# Shaping a nanobody against a DUF4265 protein

The starting design is a nanobody (VHH) modelled against a DUF4265 domain-containing protein from Myxococcota.

Target sequence: MGSPGKRGLAAVATTVSFDKFWTWLAGHANCILRAGTPEVVLIDHEDFHWTLITEDERTLVVQLARAKDLVGELLVFPAEIAYVQVEPGDAEGEWLFECVVESEKAREVAYHFVMAHEYEDVEHRREEKWTH

Starting nanobody: QLQLVESGGGLVQPGGSLRLSCAASGFSLFNYHTAWVRQPHGKGLEYIAQIGAPFGQTYYSDSVKGRFTISRDNAKNTLYLQMNSLKPEDTAMYYCAKSRYGDIGDIDYKGQGTQVTVSS

Computed backbone of the complex, before any changes:
């Protein structure tokens, strides 16, 4: 979270609820560069596609596929997620989203998403194509 | 080449409306926090409206809240400021600006500005 400006403008929030994040992510899945846990990362590639699925009330699924071939899945259990922290990523134009699980004595990142929105030339805008 | 080009300023009577535009090139507005700032003649800059990246949350100063609306258009890479119920106190040069780090006072780049004059 940033600081208020000298003229009273509020700082940009650095956390959001998981529900708001998931809803937004569903409309921006094509912008995912990589996603995973501390141990495993699914990485985007040319011709890969991300799909977000609500399996049931307790289980969400992030799928990465090439055409009909499943590359990998990330199972997300939202009940444990306290909030999503939003930070600039390592590269310019990237954003890091960390899904945080809280315990009484520790805060841990259960899932992460790195995303970017690629700029496209105005002349190609009539096709309305989004990349990453 | 990175550019921000403001337009839409002009002379308007109190109570009137104007819509400012800011066309960006060389980068995607959606990867940065973006803002409208204004500078009355002989005074410092005032941040008046901001859209946060990546979610598009909006923030307004008390001086314009309820009267001005910031927005952006993905397809046009353009930031807008709709200004209603204009007052003489709104007379200023208006700039659009971008920031990567979310601090309101840290401007990476701003345009050349467009003048808004509110007078009878």
């Amino acid at each position: 979270m940033g600081s208020p400006g000298k003229r009273g403008l509020a700082a940009v929030a650095t956390t959001v609820s998981f529900d708001k994040f998931w809803t937004w992510l569903a409309g921006h899945a094509n912008c995912i560069l990589r996603a995973g846990t501390p141990e495993v990362v699914l990485i985007d590639h040319e011709d890969f596609h991300w799909t977000l699925i609500t399996e049931d009330e307790r289980t969400l699924v992030v799928q990465l596929a090439r055409a009909k071939d499943l590359v990998g899945e990330l199972l997300v259990f939202p009940a444990e997620i306290a909030y999503v922290q939003v930070e600039p990523g390592d590269a310019e134009g990237e954003w890091l989203f960390e899904c945080v699980v809280e315990s009484e004595k520790a805060r841990e990142v259960a899932y992460h998403f790195v995303m970017a929105h690629e700029y496209e030339d105005v002349e190609h805008r009539r096709e309305e194509k989004w990349t990453h | 080449q990175l550019q921000l080009v403001e337009s839409g300023g002009g002379l308007v009577q109190p109570g009137g409306s104007l819509r400012l535009s800011c066309a960006a090139s060389g980068f995607s507005l959606f990867n940065y926090h973006t803002a409208w700032v204004r500078q009355p003649h002989g005074k410092g800059l005032e941040y008046i409206a901001q859209i946060g990246a990546p979610f598009g949350q909006t923030y307004y100063s008390d001086s314009v809240k309820g009267r001005f609306t910031i927005s952006r258009d993905n397809a046009k890479n353009t930031l807008y400021l709709q200004m209603n119920s204009l007052k003489p106190e709104d007379t200023a040069m208006y700039y659009c600006a971008k920031s990567r780090y979310g601090d309101i006072g840290d401007i990476d780049y701003k345009g050349q500005g467009t003048q808004v004059t509110v007078s009878s």

Numbering is sequential along each chain, with no antibody scheme. Binder Pro54 and Phe55 sit in a hydrophobic patch formed by target Val16, Phe21, Trp24, Val86, Trp95 and Phe97. Binder Phe30 and Asn31 meet target His117, while binder Tyr32 and Arg100 reach the target loop around Glu92. All structures and outcomes here are computed, and none has been measured.

## p.Asn31Ile + p.Gln57Gly

Problem: Which better describes this mutant's predicted binding: stronger than the start, or weaker?

Solution: Weaker. Asn31 originally touches target Gly93 and hydrogen-bonds to the His117 backbone, while Gln57 only grazes target Ala13. Isoleucine's side chain cannot hydrogen-bond, but without a reliable pose neither mutation can be singled out.

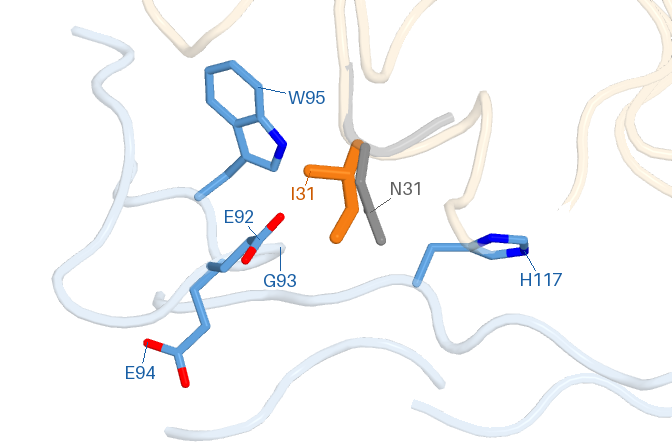
p.Asn31Ile is overlaid on the earlier pose near target Gly93, Trp95 and His117, with the old side chain gray, the new orange and target residues blue. The close-ups each come from a single predicted structure, whose polar contacts are dashed; the text counts only contacts that most of the models share.

## p.Asp103Leu

Problem: Make a call: keep, cut, or indifferent?

Solution: Cut; predicted binding worsens. Asp103 has no consistent target contact and the mutant cannot be placed reliably, so contacts leave this unexplained.

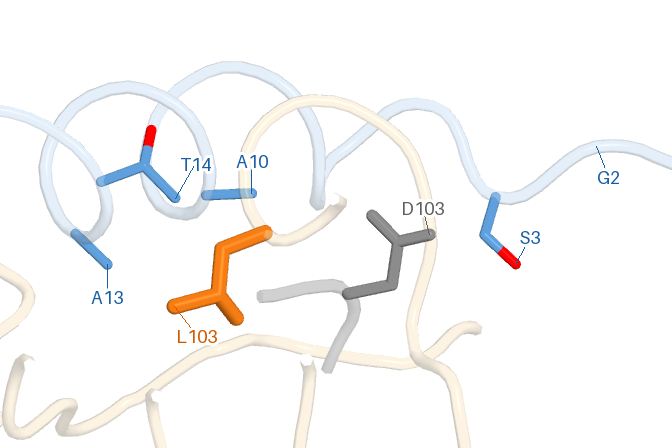
p.Asp103Leu is shown with target Ala10, Ala13 and Thr14.

## p.Phe55Ser

Problem: Which bin fits the prediction: stronger binder, weaker binder, or no change?

Solution: Weaker binder. Phe55 nestles among target Val16, Phe21, Trp24, Val86 and Phe97. The mutant's pose is uncertain, but small, polar serine probably leaves this greasy patch unfilled.

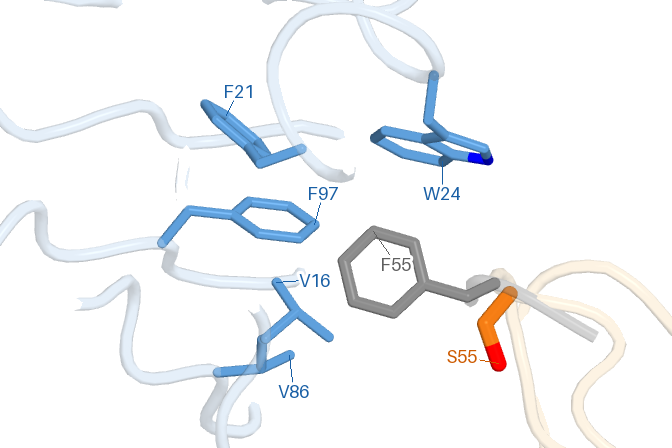
p.Phe55Ser is overlaid on the earlier pose near target Phe21, Trp24 and Phe97.

## p.Arg100Phe

Problem: Is this mutant a weaker or stronger predicted partner?

Solution: Apparently neither, so Arg100 stays. Phenylalanine gives up arginine's contact with target Pro88 and its bond to the Ala91 backbone. In a shifted pose, binder Tyr101 takes over that bond and binder Gln50 bonds to the target's Leu9 backbone, perhaps compensating.

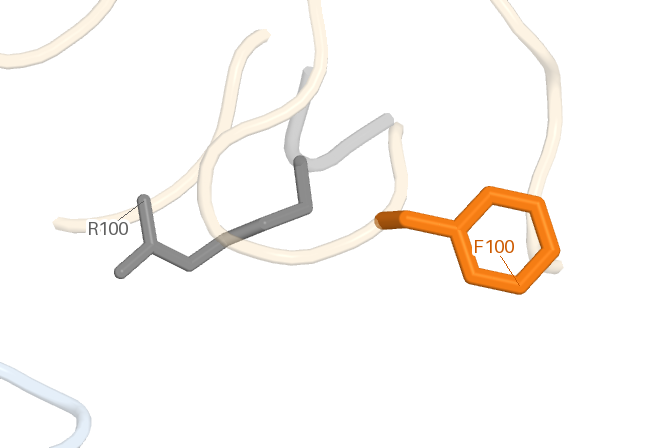
p.Arg100Phe is shown with the old binder overlaid on the new pose.

## p.Pro54Phe + p.Gln57Lys

Problem: Might these mutations make a weaker binder?

Solution: Yes, it is predicted to be weaker. Pro54 fits against target Trp24, Trp95 and Phe97, where phenylalanine may be too bulky. No dependable pose emerges, and lysine in place of the lightly engaged Gln57 could also contribute.

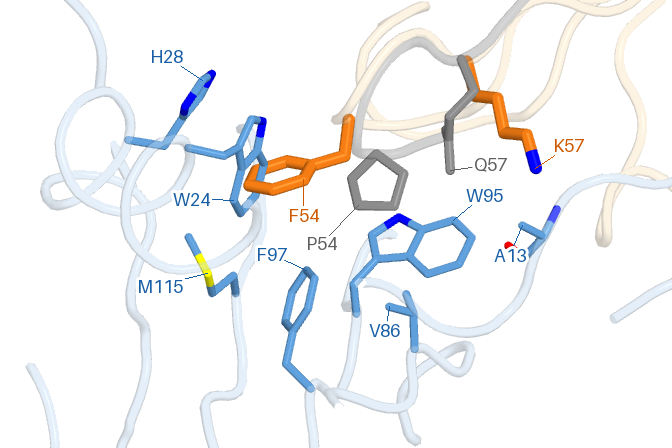
p.Pro54Phe + p.Gln57Lys is overlaid on the earlier pose near target Ala13, Trp24 and Trp95.

## p.Gln57Asp

Problem: Does this mutation strengthen or weaken the modelled complex?

Solution: It strengthens it, and this becomes the working design. Where glutamine brushes target Ala13, negatively charged aspartate forms a salt bridge with target Lys20. That pairing seems to outweigh binder Tyr59's loss of contact with target Val12 and Ala13 as the pose moves.

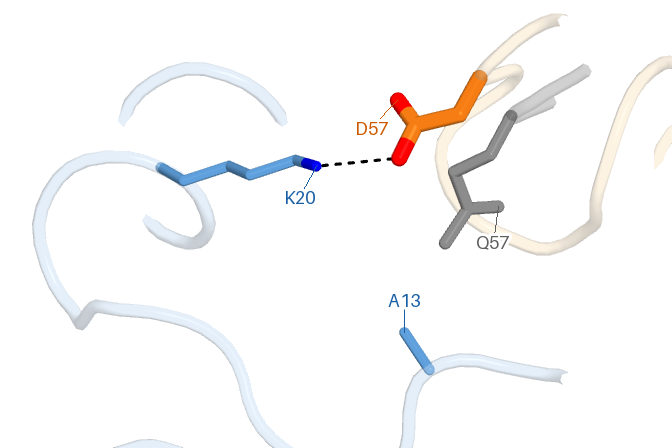
p.Gln57Asp is shown with target Ala13 and Lys20.

## p.Gly26Leu + p.Gly52Ser

Problem: Is this mutant better described as stronger or weaker than the working design?

Solution: Stronger, by prediction, and both mutations carry forward. Leu26 keeps glycine's backbone hydrogen bond to target Tyr119, and Ser52 adds a light touch on target Val12. Binder Arg100 gains a salt bridge with target Glu92, so the benefit may be indirect.

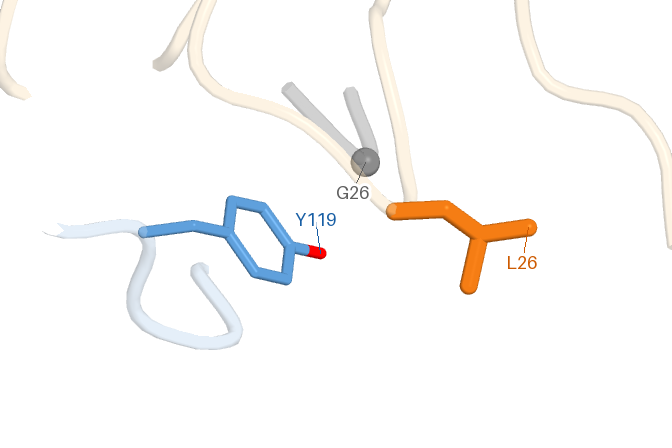
p.Gly26Leu is shown with target Tyr119.

## p.Phe30Gln + p.Pro54Ile

Problem: What is your call: keep, cut, or indifferent?

Solution: Cut; predicted binding worsens sharply. Gln30 loses phenylalanine's contact with target His117. Ile54 retains target Trp24 and Trp95 but trades Val86 and Phe97 for Trp130, suggesting a poorer fit. The binder shifts, and its Arg100 salt bridge breaks.

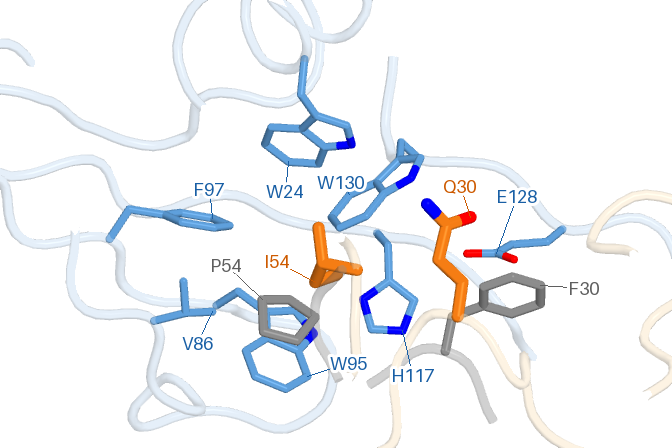
p.Phe30Gln + p.Pro54Ile is shown with target Trp24, Trp95, His117 and Trp130.

## p.Phe30Tyr + p.Pro54Ala

Problem: Does this mutant belong under stronger, weaker, or no change?

Solution: Much weaker, as computed. Alanine offers less surface and rigidity than proline at the target's hydrophobic patch, while tyrosine adds a hydroxyl to the ring that meets target His117. Without a trustworthy pose, either could be responsible.

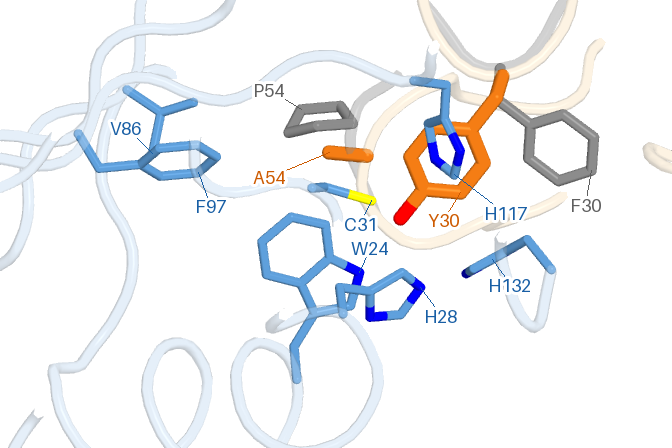
p.Phe30Tyr + p.Pro54Ala is overlaid on the earlier pose near target Trp24, Phe97 and His117.

## p.Ser28Gln

Problem: Is this mutant a weaker or stronger partner in the model?

Solution: Weaker, it appears. Ser28 skims target His117, Glu118 and Tyr119, whereas Gln28 grazes target Glu92 in an altered pose. Binder Leu26 and Asn31 lose their hydrogen bonds to the target, suggesting that the longer side chain unseats their loop.

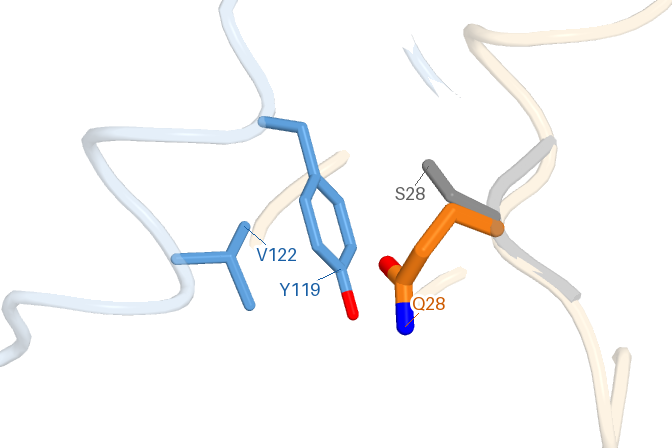
p.Ser28Gln is shown near target Tyr119 and Val122, with the old binder overlaid on the new pose.

## p.Asn31Thr + p.His33Met

Problem: Would you expect these mutations to weaken binding?

Solution: Yes, predicted binding is far weaker. Asn31 hydrogen-bonds to target Trp95 and His117, and His33 rests against target Val12 and Trp95. Branched threonine and flexible methionine may spoil that fit, though the mutant's placement is unresolved.

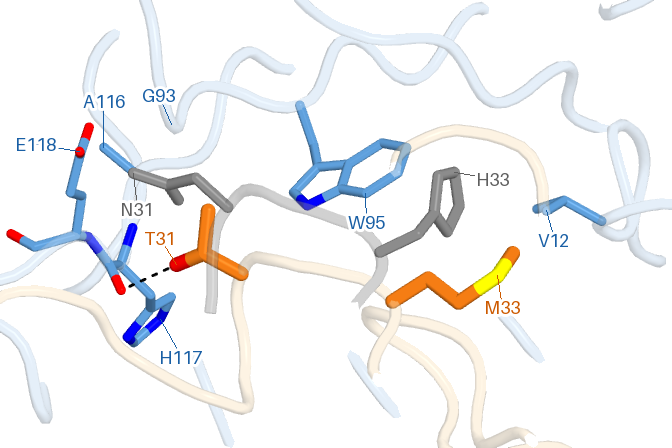
p.Asn31Thr + p.His33Met is shown with target Val12, Trp95 and His117.

## p.Leu26Ile + p.Tyr32Asn

Problem: Does this pair strengthen or weaken the predicted complex?

Solution: It weakens it greatly. Position 26 loses its backbone bond to target Tyr119. Asn32, probably too short, loses tyrosine's hydrogen bond to target Glu92 and contact with Gly93. Binder Asn31, His33 and Arg100 also lose interactions.

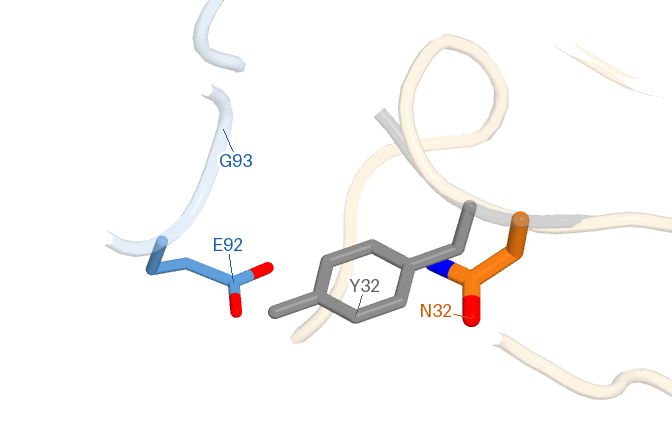
p.Tyr32Asn is shown with target Glu92 and Gly93.

## p.Phe30Tyr + p.Tyr59Asp

Problem: Which describes this mutant: stronger than the working design, or weaker?

Solution: Far weaker, by prediction. Tyr30 reaches beyond target His117 to Glu118 and Tyr119, but Asp59 only skims target Ala10, where tyrosine packs. The pose changes and binder Leu26 and Asn31 lose hydrogen bonds, which may outweigh the added contact.

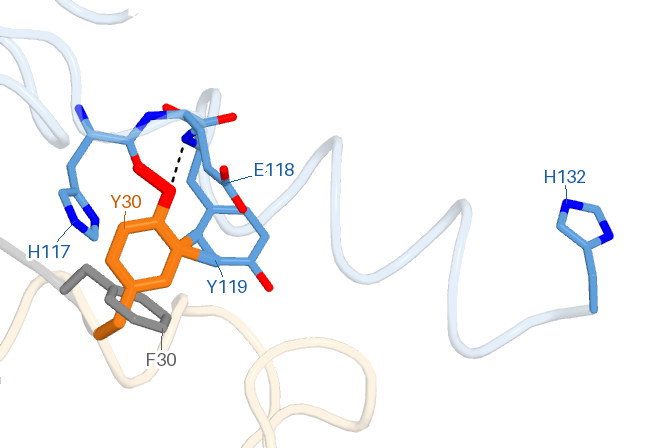
p.Phe30Tyr is shown with target His117, Glu118 and Tyr119.

## p.Ser28Gly

Problem: Keep this mutation, cut it, or stay indifferent?

Solution: Cut; computed binding worsens. Of serine's light contacts, only target Tyr119 remains, and binder Asn31 and His33 lose interactions with target Trp95. Since glutamine also fares worse, serine may be small enough to fit while steadying the loop better than glycine.

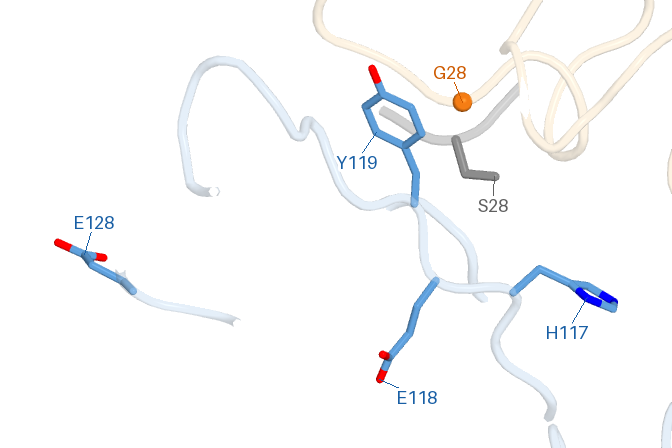
p.Ser28Gly is shown with target His117, Glu118 and Tyr119.

## p.Phe55Val + p.Gly105Gln

Problem: How would you sort this mutant: stronger, weaker, or no change?

Solution: A much weaker predicted binder. Val55 keeps target Val16, Trp24 and Phe97 but loses Lys20 and Val86 as the binder moves. Position 105 makes only glancing contact either way. As with serine, position 55 seems underfilled, although Gln105 may share the blame.

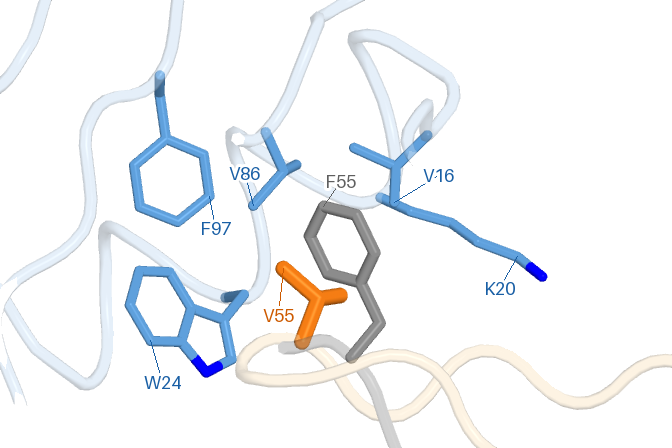
p.Phe55Val is shown with target Val16, Trp24, Val86 and Phe97.

## p.Leu26Met + p.Arg100Tyr

Problem: Is this mutant predicted to be a weaker or stronger partner?

Solution: Stronger, it appears, and both mutations join the working design. Met26 preserves the backbone bond to target Tyr119. Tyr100 gives up the salt bridge but keeps arginine's other contacts, adding packing against target Gly93 and Trp95 and hydrogen bonds to the Gly93 and Glu94 backbones. Phenylalanine finds no steady contact here in an earlier background, so the hydroxyl plausibly matters, though Met26 may contribute too.

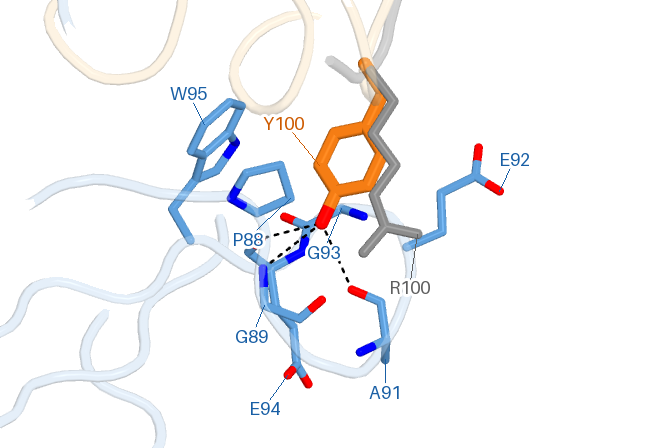
p.Arg100Tyr is shown with target Pro88, Glu92, Gly93 and Trp95.

## p.His33Phe

Problem: Could you say whether this mutation makes a weaker binder?

Solution: Yes, a far weaker one in the prediction. His33 lies against target Val12 and Trp95, where a larger ring without polar nitrogens may fit poorly. There is no reliable pose to confirm this.

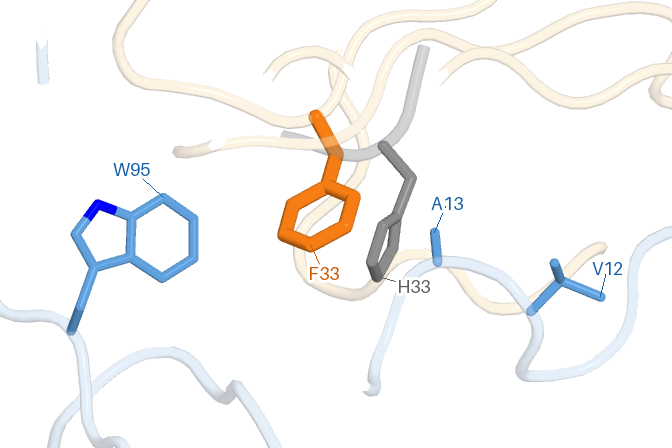
p.His33Phe is shown with target Val12, Ala13 and Trp95.

## What this target wants

The best design carries p.Gly26Met + p.Gly52Ser + p.Gln57Asp + p.Arg100Tyr. Its interface is confidently modelled, and its predicted binding is far better than the start's.

Final nanobody: QLQLVESGGGLVQPGGSLRLSCAASMFSLFNYHTAWVRQPHGKGLEYIAQISAPFGDTYYSDSVKGRFTISRDNAKNTLYLQMNSLKPEDTAMYYCAKSYYGDIGDIDYKGQGTQVTVSS

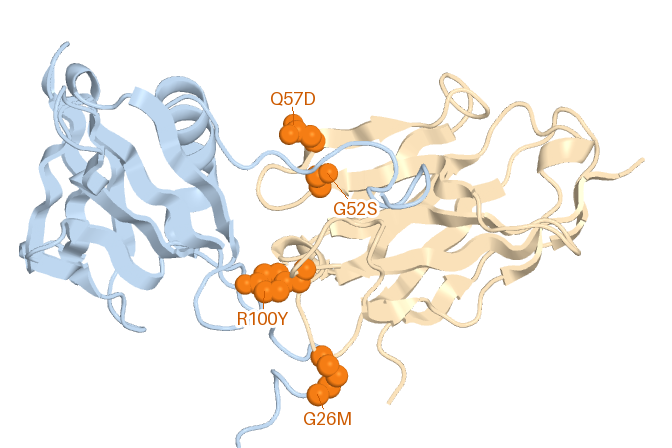
The final complex shows the target in pale blue and the binder in pale orange, with side chains that differ from the start as orange spheres.

The predictions favor compact, rigid Pro54 and large, aromatic Phe55 against the target's hydrophobic patch. They also favor small Ser28, aromatic Phe30, hydrogen-bonding Asn31 and Tyr32, and the polar ring of His33, which together meet target Glu92, Trp95 and His117. Binder position 26 contacts target Tyr119 through its backbone.

At binder position 100, the favored design has tyrosine, which both packs and hydrogen-bonds along the target loop from Pro88 to Glu94. Aspartate is favored at binder position 57, although its salt bridge to target Lys20 is not evident in the final model.

The predictions argue against shrinking Phe55, lengthening or removing the Ser28 side chain, and placing phenylalanine at 33 or leucine at 103. Replacing binder Phe30, Asn31, Tyr32, Pro54 or Tyr59 also looks unfavorable, though that evidence comes only from paired mutations.